# Nanobody design against a Chloroflexota MIP18 family-like domain-containing protein

Target sequence, possibly one domain of the full protein: MTENTEDVVLEALRGVIDPEIGLNVVELGLIRDLEVENGHTKITMILTTPFCPYGPAMIEQVRRTADEASGGTTEVEIGTELWDPSMMEEGAGGDWGLF

Starting nanobody (VHH): EVQLVESGGGLVQPGGSLRLSCAASGFSISARAMSWVRQAPGKGLEWIGRIDLVGKTAYNPSLKSLVTISRDNSKNTLYLQMNSLRAEDTATYYCARHAMGSGDLEDDDLYALDYWGQGTTVTVSS

Residues are numbered sequentially along each chain, not by an antibody scheme. All structures and effects here are computed, and none comes from a binding measurement.

The site is largely acidic. The binder's CDR1 loop lies against the target helix carrying E3, E6 and D7, and pairs with the backbone of target strand residue L34. CDR2 reaches target L10, I31, R32 and the loop at M88 and E89. CDR3 covers the target strands at D33 to E35 and K42, and extends to T80. Both chains have an arginine at position 32.

## CDR1 and the acidic helix

Trial 1 makes S30R in the starting design, where binder S30 hydrogen-bonds to target D7. Predicted affinity rises, and the variant becomes the running best. R30 lies against target D7 and L10 and forms a salt bridge with E11. Its reach and positive charge probably suit this helix well enough to outweigh the like charge of nearby target R14.

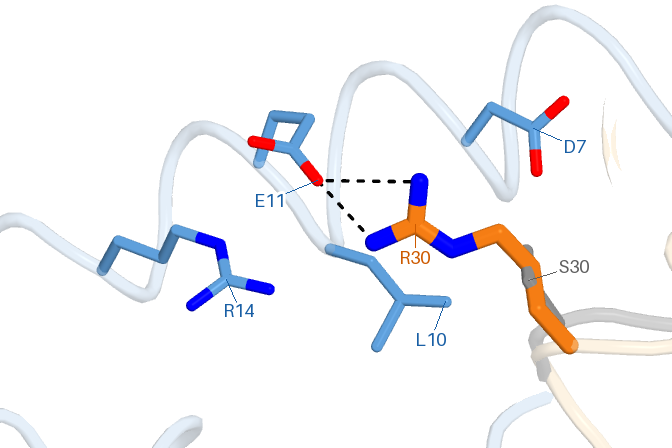
S30R, with the old side chain in gray, the new one in orange, and target D7, L10, E11 and R14 in blue. Dashes in these pictures mark polar contacts in a single prediction; the text follows the consensus of the predictions, so the two can differ.

Trial 2 combines R30S, at the residue bridging to target E11, with D107Y, at a CDR3 position with no steady target contact. The pair is expected to reduce affinity and is dropped. S30 regains its bond to target D7, Y107 finds no lasting partner, and binder A31 loses contact with target E6. Given trial 1, losing the arginine is the likely cause.

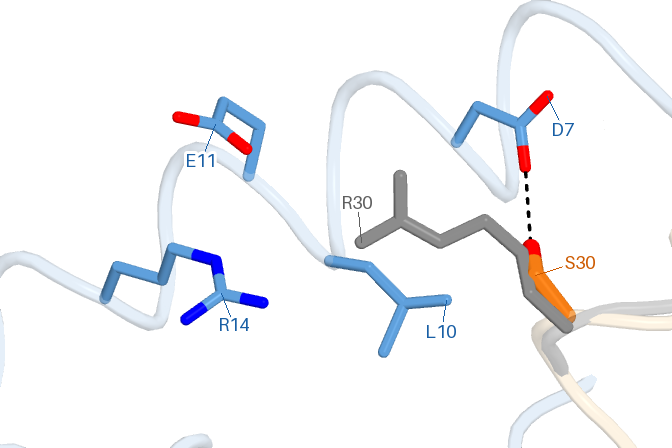
R30S beside target D7, L10, E11 and R14.

Trial 3 tests S28R and R32D. Binder S28 rests on target E3 and hydrogen-bonds to D7 and, through its backbone, to E6, while binder R32 only grazes target D33 to E35. The variant is expected to be a much weaker binder and is set aside. It cannot be placed reliably on the target. Crowding at position 28 or an added acid near an acidic strand could be responsible.

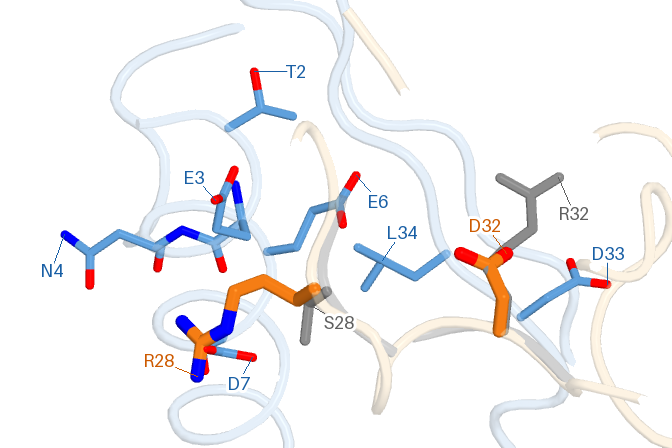
S28R and R32D laid onto the earlier pose, near target E3, E6, D7, D33 and L34.

Trial 4 makes G26A, at a glycine whose backbone hydrogen-bonds to target E3. Predicted affinity is about unchanged, and G26 stays. Alanine keeps the bond, which needs no particular side chain. A salt bridge also appears between binder R32 and target E35, without evident benefit.

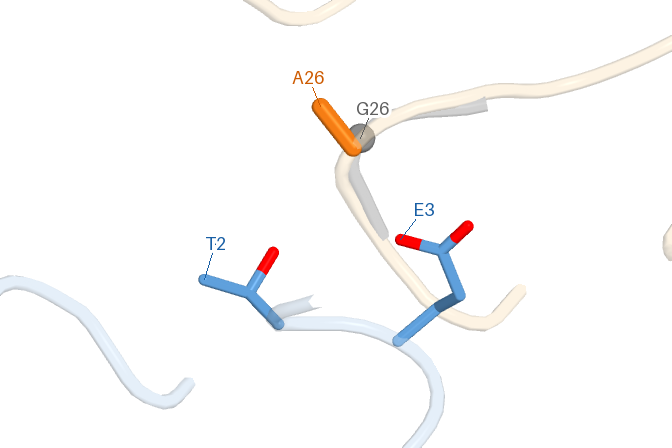
G26A next to target T2 and E3.

Trial 5 pairs S28Y with R32M, replacing the serine bonded to target E6 and D7 and the arginine at the edge of the target strand. Predicted affinity falls sharply, and neither mutation is kept. No dependable binding arrangement emerges. Tyrosine may be too large for the serine's place, or the lost positive charge may matter on this acidic surface.

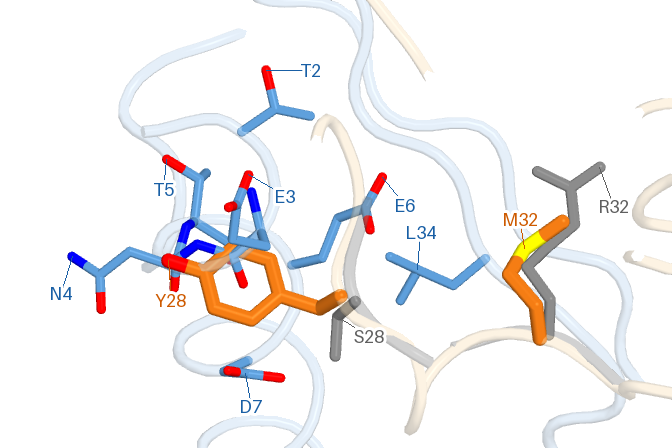
S28Y and R32M superimposed on the earlier pose, with target T2 to D7 and L34.

Trial 6 introduces G26P and A31L. Binder G26 bonds through its backbone to target E3, and A31 sits against target E6 and L34, sharing a backbone hydrogen bond with the latter. The pair is predicted to be very harmful and is discarded. The modelled complex is too uncertain to give contacts. Leucine may not fit where the backbones meet, and proline may distort the loop.

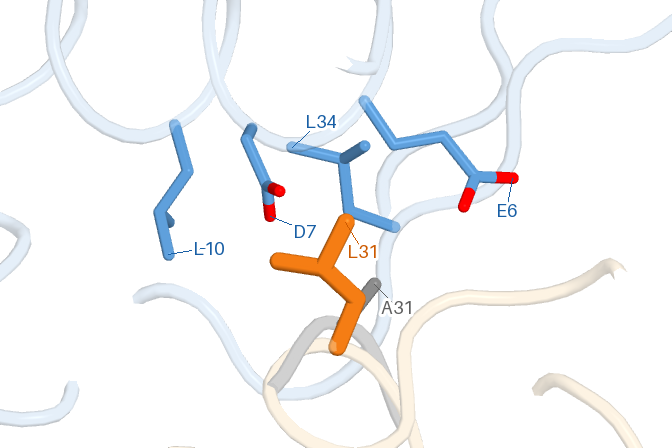
A31L among target E6, D7, L10 and L34.

## The CDR loops across the helix, strands and M88 loop

Trial 7 makes A33P and D104G. Binder A33 has no steady target contact, and D104 hydrogen-bonds to target T80. This variant is expected to be a stronger binder, so both mutations join S30R in the running best. P33 only brushes target R32 and D33, as G104 does target E81.

Other contacts shift too. Binder R32 bridges to target E35, binder L53 exchanges target L10 for target R32, and binder V54 meets target V26. A stiffer CDR1 or a less acidic, more flexible CDR3 may improve the seating, but the two effects cannot be separated.

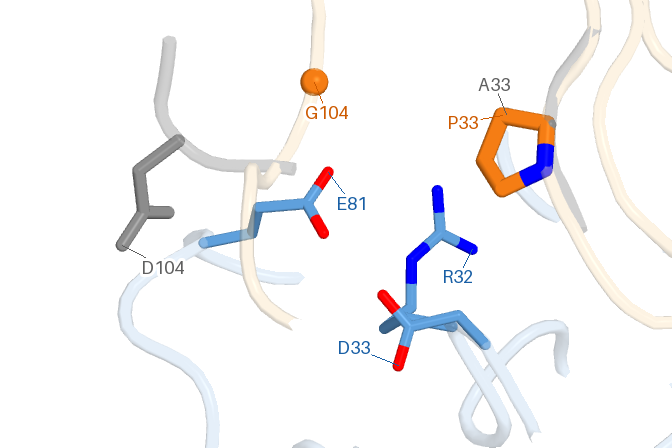
D104G and A33P near target R32, D33 and E81, with the old binder laid onto the new pose.

Trial 8 tests F27V and R30W. Binder F27 lightly touches target E3 and E6, while R30 lies on target L10 and bridges to E11. Predicted affinity falls steeply, and the running best stands. V27 grazes target E6, and W30 spreads over target E6, D7, L10 and L34, hydrogen-bonding to D7. Binder S28 trades its contacts with target E3 and D7 for bonds to N4 and E6. The added packing apparently cannot offset the lost salt bridge, the smaller residue at 27, or both.

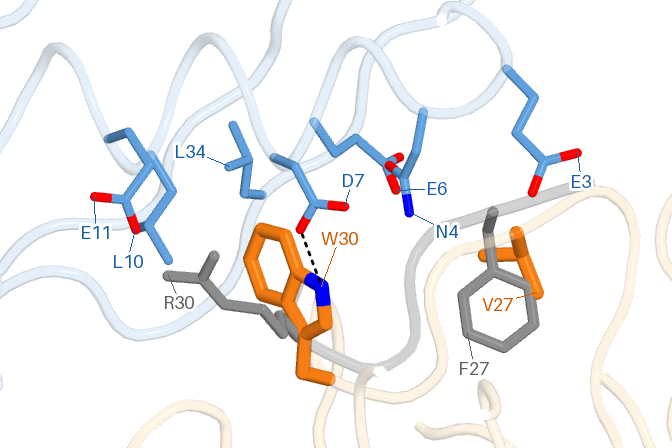
R30W and F27V with target E3, E6, D7, L10, E11 and L34.

Trial 9 makes K56V in CDR2, where the lysine contacts target M88 and forms a salt bridge with E90. The mutation is predicted to be harmless but offers no clear gain, so K56 remains. Valine settles against target M87. That nonpolar contact may compensate, or the salt bridge may be worth little.

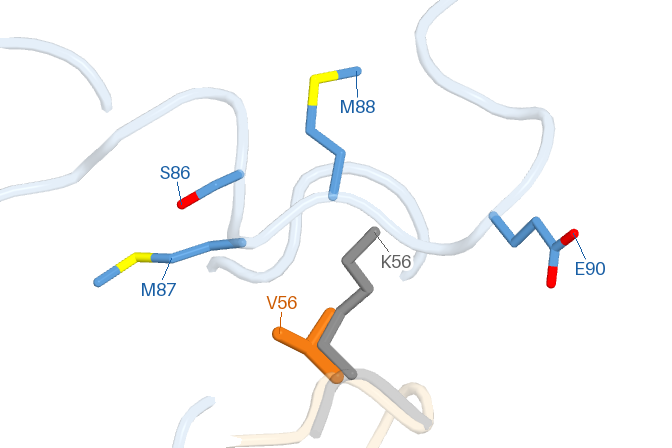
K56V beside target S86, M87, M88 and E90.

Trial 10 makes L105V, at a CDR3 residue with no regular partner on the target. Predicted affinity holds about level, and L105 is retained. Valine makes no steady contact either, which probably explains the indifference.

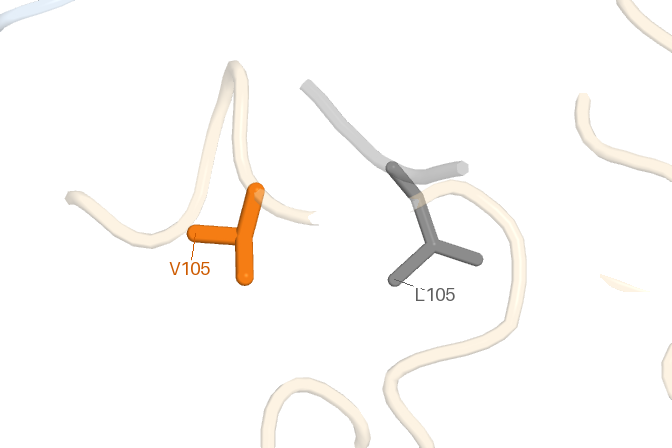
L105V, with the old binder laid onto the new pose and no target residue close enough to draw.

Trial 11 combines G101L and S102K. The backbone of binder G101 hydrogen-bonds to target D33, which S102 only skims. The pair is expected to reduce affinity greatly and is not kept. L101 preserves the bond, and K102 gains a salt bridge with target E77 and backbone bonds to T80. However, CDR2 loses its salt bridges to target R32 and E90 and its contact with V26. The new CDR3 contacts may come at the cost of CDR2's fit.

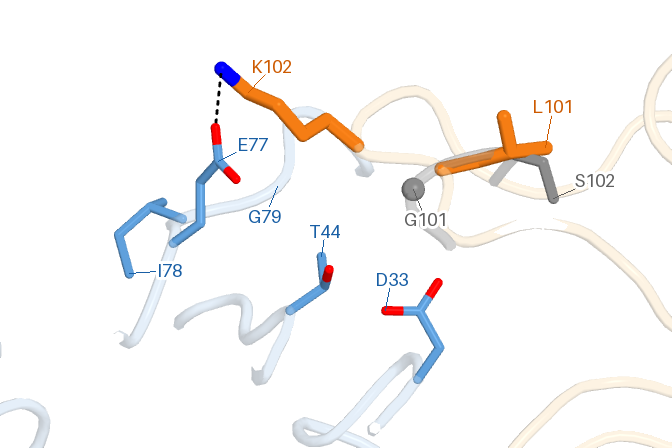
S102K and G101L near target D33, T44 and E77 to G79, with the old binder laid onto the new pose.

Trial 12 makes G26N, at a glycine now only just in reach of target T2 and E3. The effect is predicted to be neutral, and the running best is unchanged. N26 bonds to target E3 through its backbone, as alanine does in trial 4, suggesting that neither side chain contributes much.

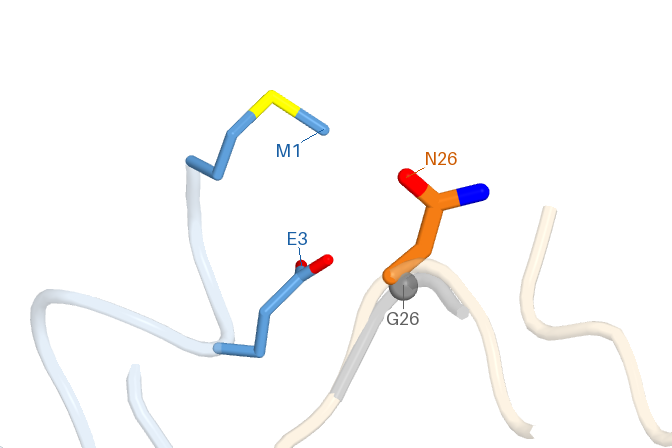
G26N next to target M1 and E3.

## The target strand from R32 to E35 and its flanks

Trial 13 tests R32W and S102H. Binder R32 bridges to target E35, and S102 makes slight contact with target D33. A far weaker binder is expected, and both mutations are dropped. The variant has no trustworthy placement. Swapping a charge partner for a bulky ring is a plausible cause, though histidine may contribute.

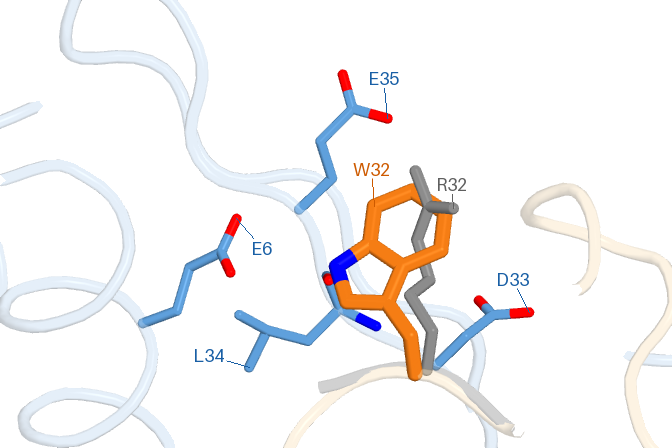
R32W laid onto the earlier pose, with target E6, D33, L34 and E35.

Trial 14 makes D52I and Y111S. Binder D52 forms a salt bridge with target R32, whereas Y111 has no steady target contact. The pair is expected to enhance affinity and enters the running best. I52 only grazes target R32 and M87, S111 has no lasting contact, and binder V54 shifts from target V26 to M88. These contacts do not clearly explain the gain, and neither mutation can be credited alone.

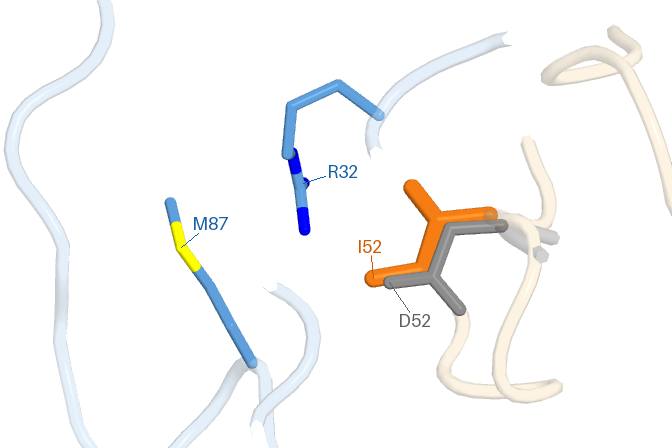
D52I beside target R32 and M87.

Trial 15 pairs R32A with V54H, changing the arginine that bridges to target E35 and the valine resting on target M88 and E89. Predicted affinity falls a long way, and the variant is set aside. Its position on the target is uncertain. The missing charge, a poor fit of histidine against the target loop, or both may be to blame.

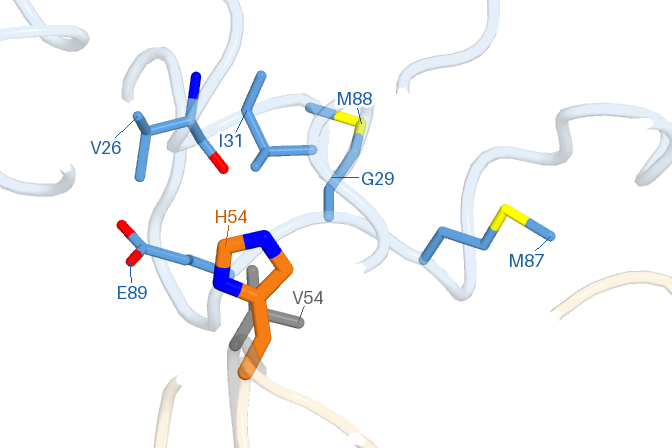
V54H among target V26, G29, I31 and M87 to E89.

Trial 16 makes M100P alone. Binder M100 stretches across target D33, L34, E35 and K42. The mutation is predicted to be very harmful, so methionine stays. Proline keeps only faint contact with target D33 and E35. It is probably too short to cover the strands, and it may also constrain the CDR3 backbone.

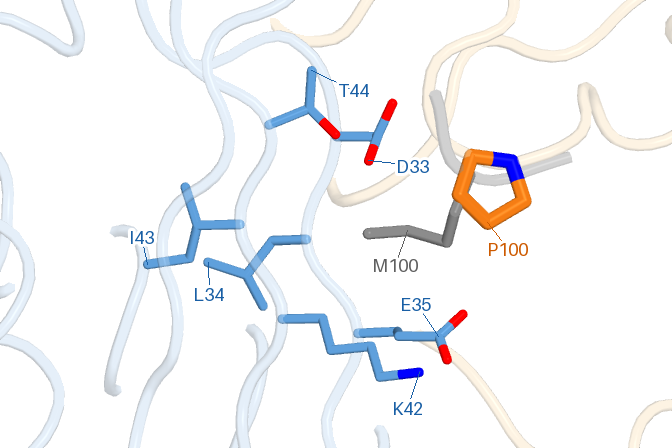
M100P facing target D33 to E35 and K42 to T44.

Trial 17 introduces R30Y and R32N, at the binder arginines that bridge to target E11 and E35 respectively. The variant is expected to be a much weaker binder and is not carried forward. No reliable complex is obtained. Removing both positive charges plausibly weakens CDR1's attraction to the acidic surface.

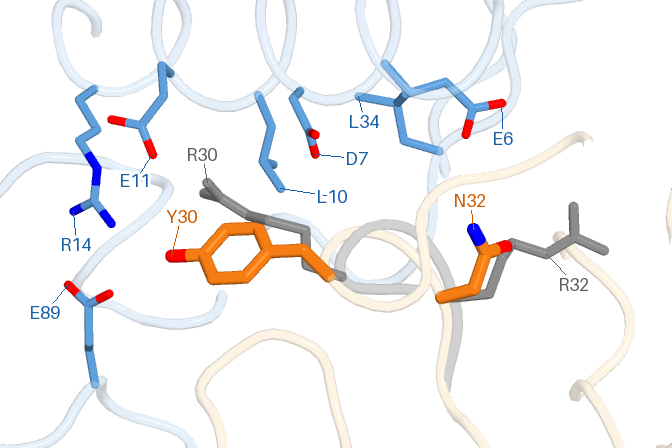
R30Y and R32N superimposed on the earlier pose, with target E6, D7, L10, E11, R14 and L34.

Trial 18 tests S28N and V54N. Binder S28 contacts target E3, E6 and D7, and V54 lies against target M88 and E89. Predicted affinity falls, and the running best stays. N28 retains only the bond to target D7. N54 touches target V26 and E89 and bonds to the backbones of V26 and M87.

Elsewhere, binder R30 gains a salt bridge with target D7, but binder K56 loses its bond to the target M88 backbone, and binder R50 comes close to target R32. The new polar contacts apparently do not repay the lost ones and the meeting of like charges.

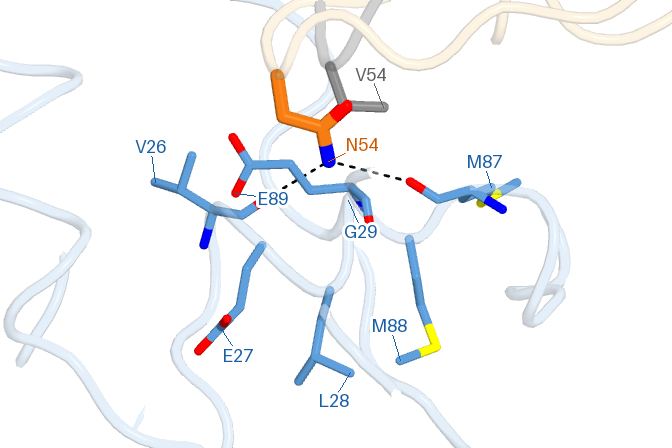
V54N near target V26 to G29 and M87 to E89.

## The whole interface

The overall best design comes from trial 14 and carries S30R, A33P, D52I, D104G and Y111S. It is expected to be a much stronger binder than the start, and its interface is predicted with confidence.

Final sequence: EVQLVESGGGLVQPGGSLRLSCAASGFSIRARPMSWVRQAPGKGLEWIGRIILVGKTAYNPSLKSLVTISRDNSKNTLYLQMNSLRAEDTATYYCARHAMGSGGLEDDDLSALDYWGQGTTVTVSS

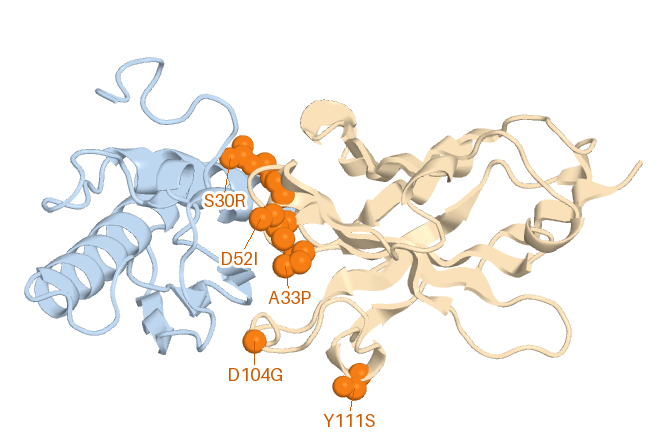
The final complex, with the target in pale blue, the binder in pale orange, and side chains that differ from the start as orange spheres.

The predictions favor a positively charged CDR1, with binder R30 facing target E11 and binder R32 facing target E35. The benefit of R30 is shown in isolation. Every variant replacing binder R32 fares far worse, though each carries a second mutation. Small residues appear to suit binder positions 28 and 31, where serine bonds to the helix and alanine pairs with the target L34 backbone, but this evidence also comes from paired mutations.

In CDR3, the predictions favor the long, nonpolar M100 across the target strands, with G101 bonded to target D33. In CDR2, nonpolar L53 and V54 cover target I31 to D33 and the M88 loop. A33P with D104G, and D52I with Y111S, are predicted to be helpful as pairs, while binder positions 26, 56 and 105 tolerate the single mutations tried.

The predictions argue against removing the CDR1 arginines, placing proline at binder position 100, and, less certainly, enlarging binder residues 28, 31, 101 and 102 or making 54 polar. They also give little reward to new contacts that come at the expense of those already in place.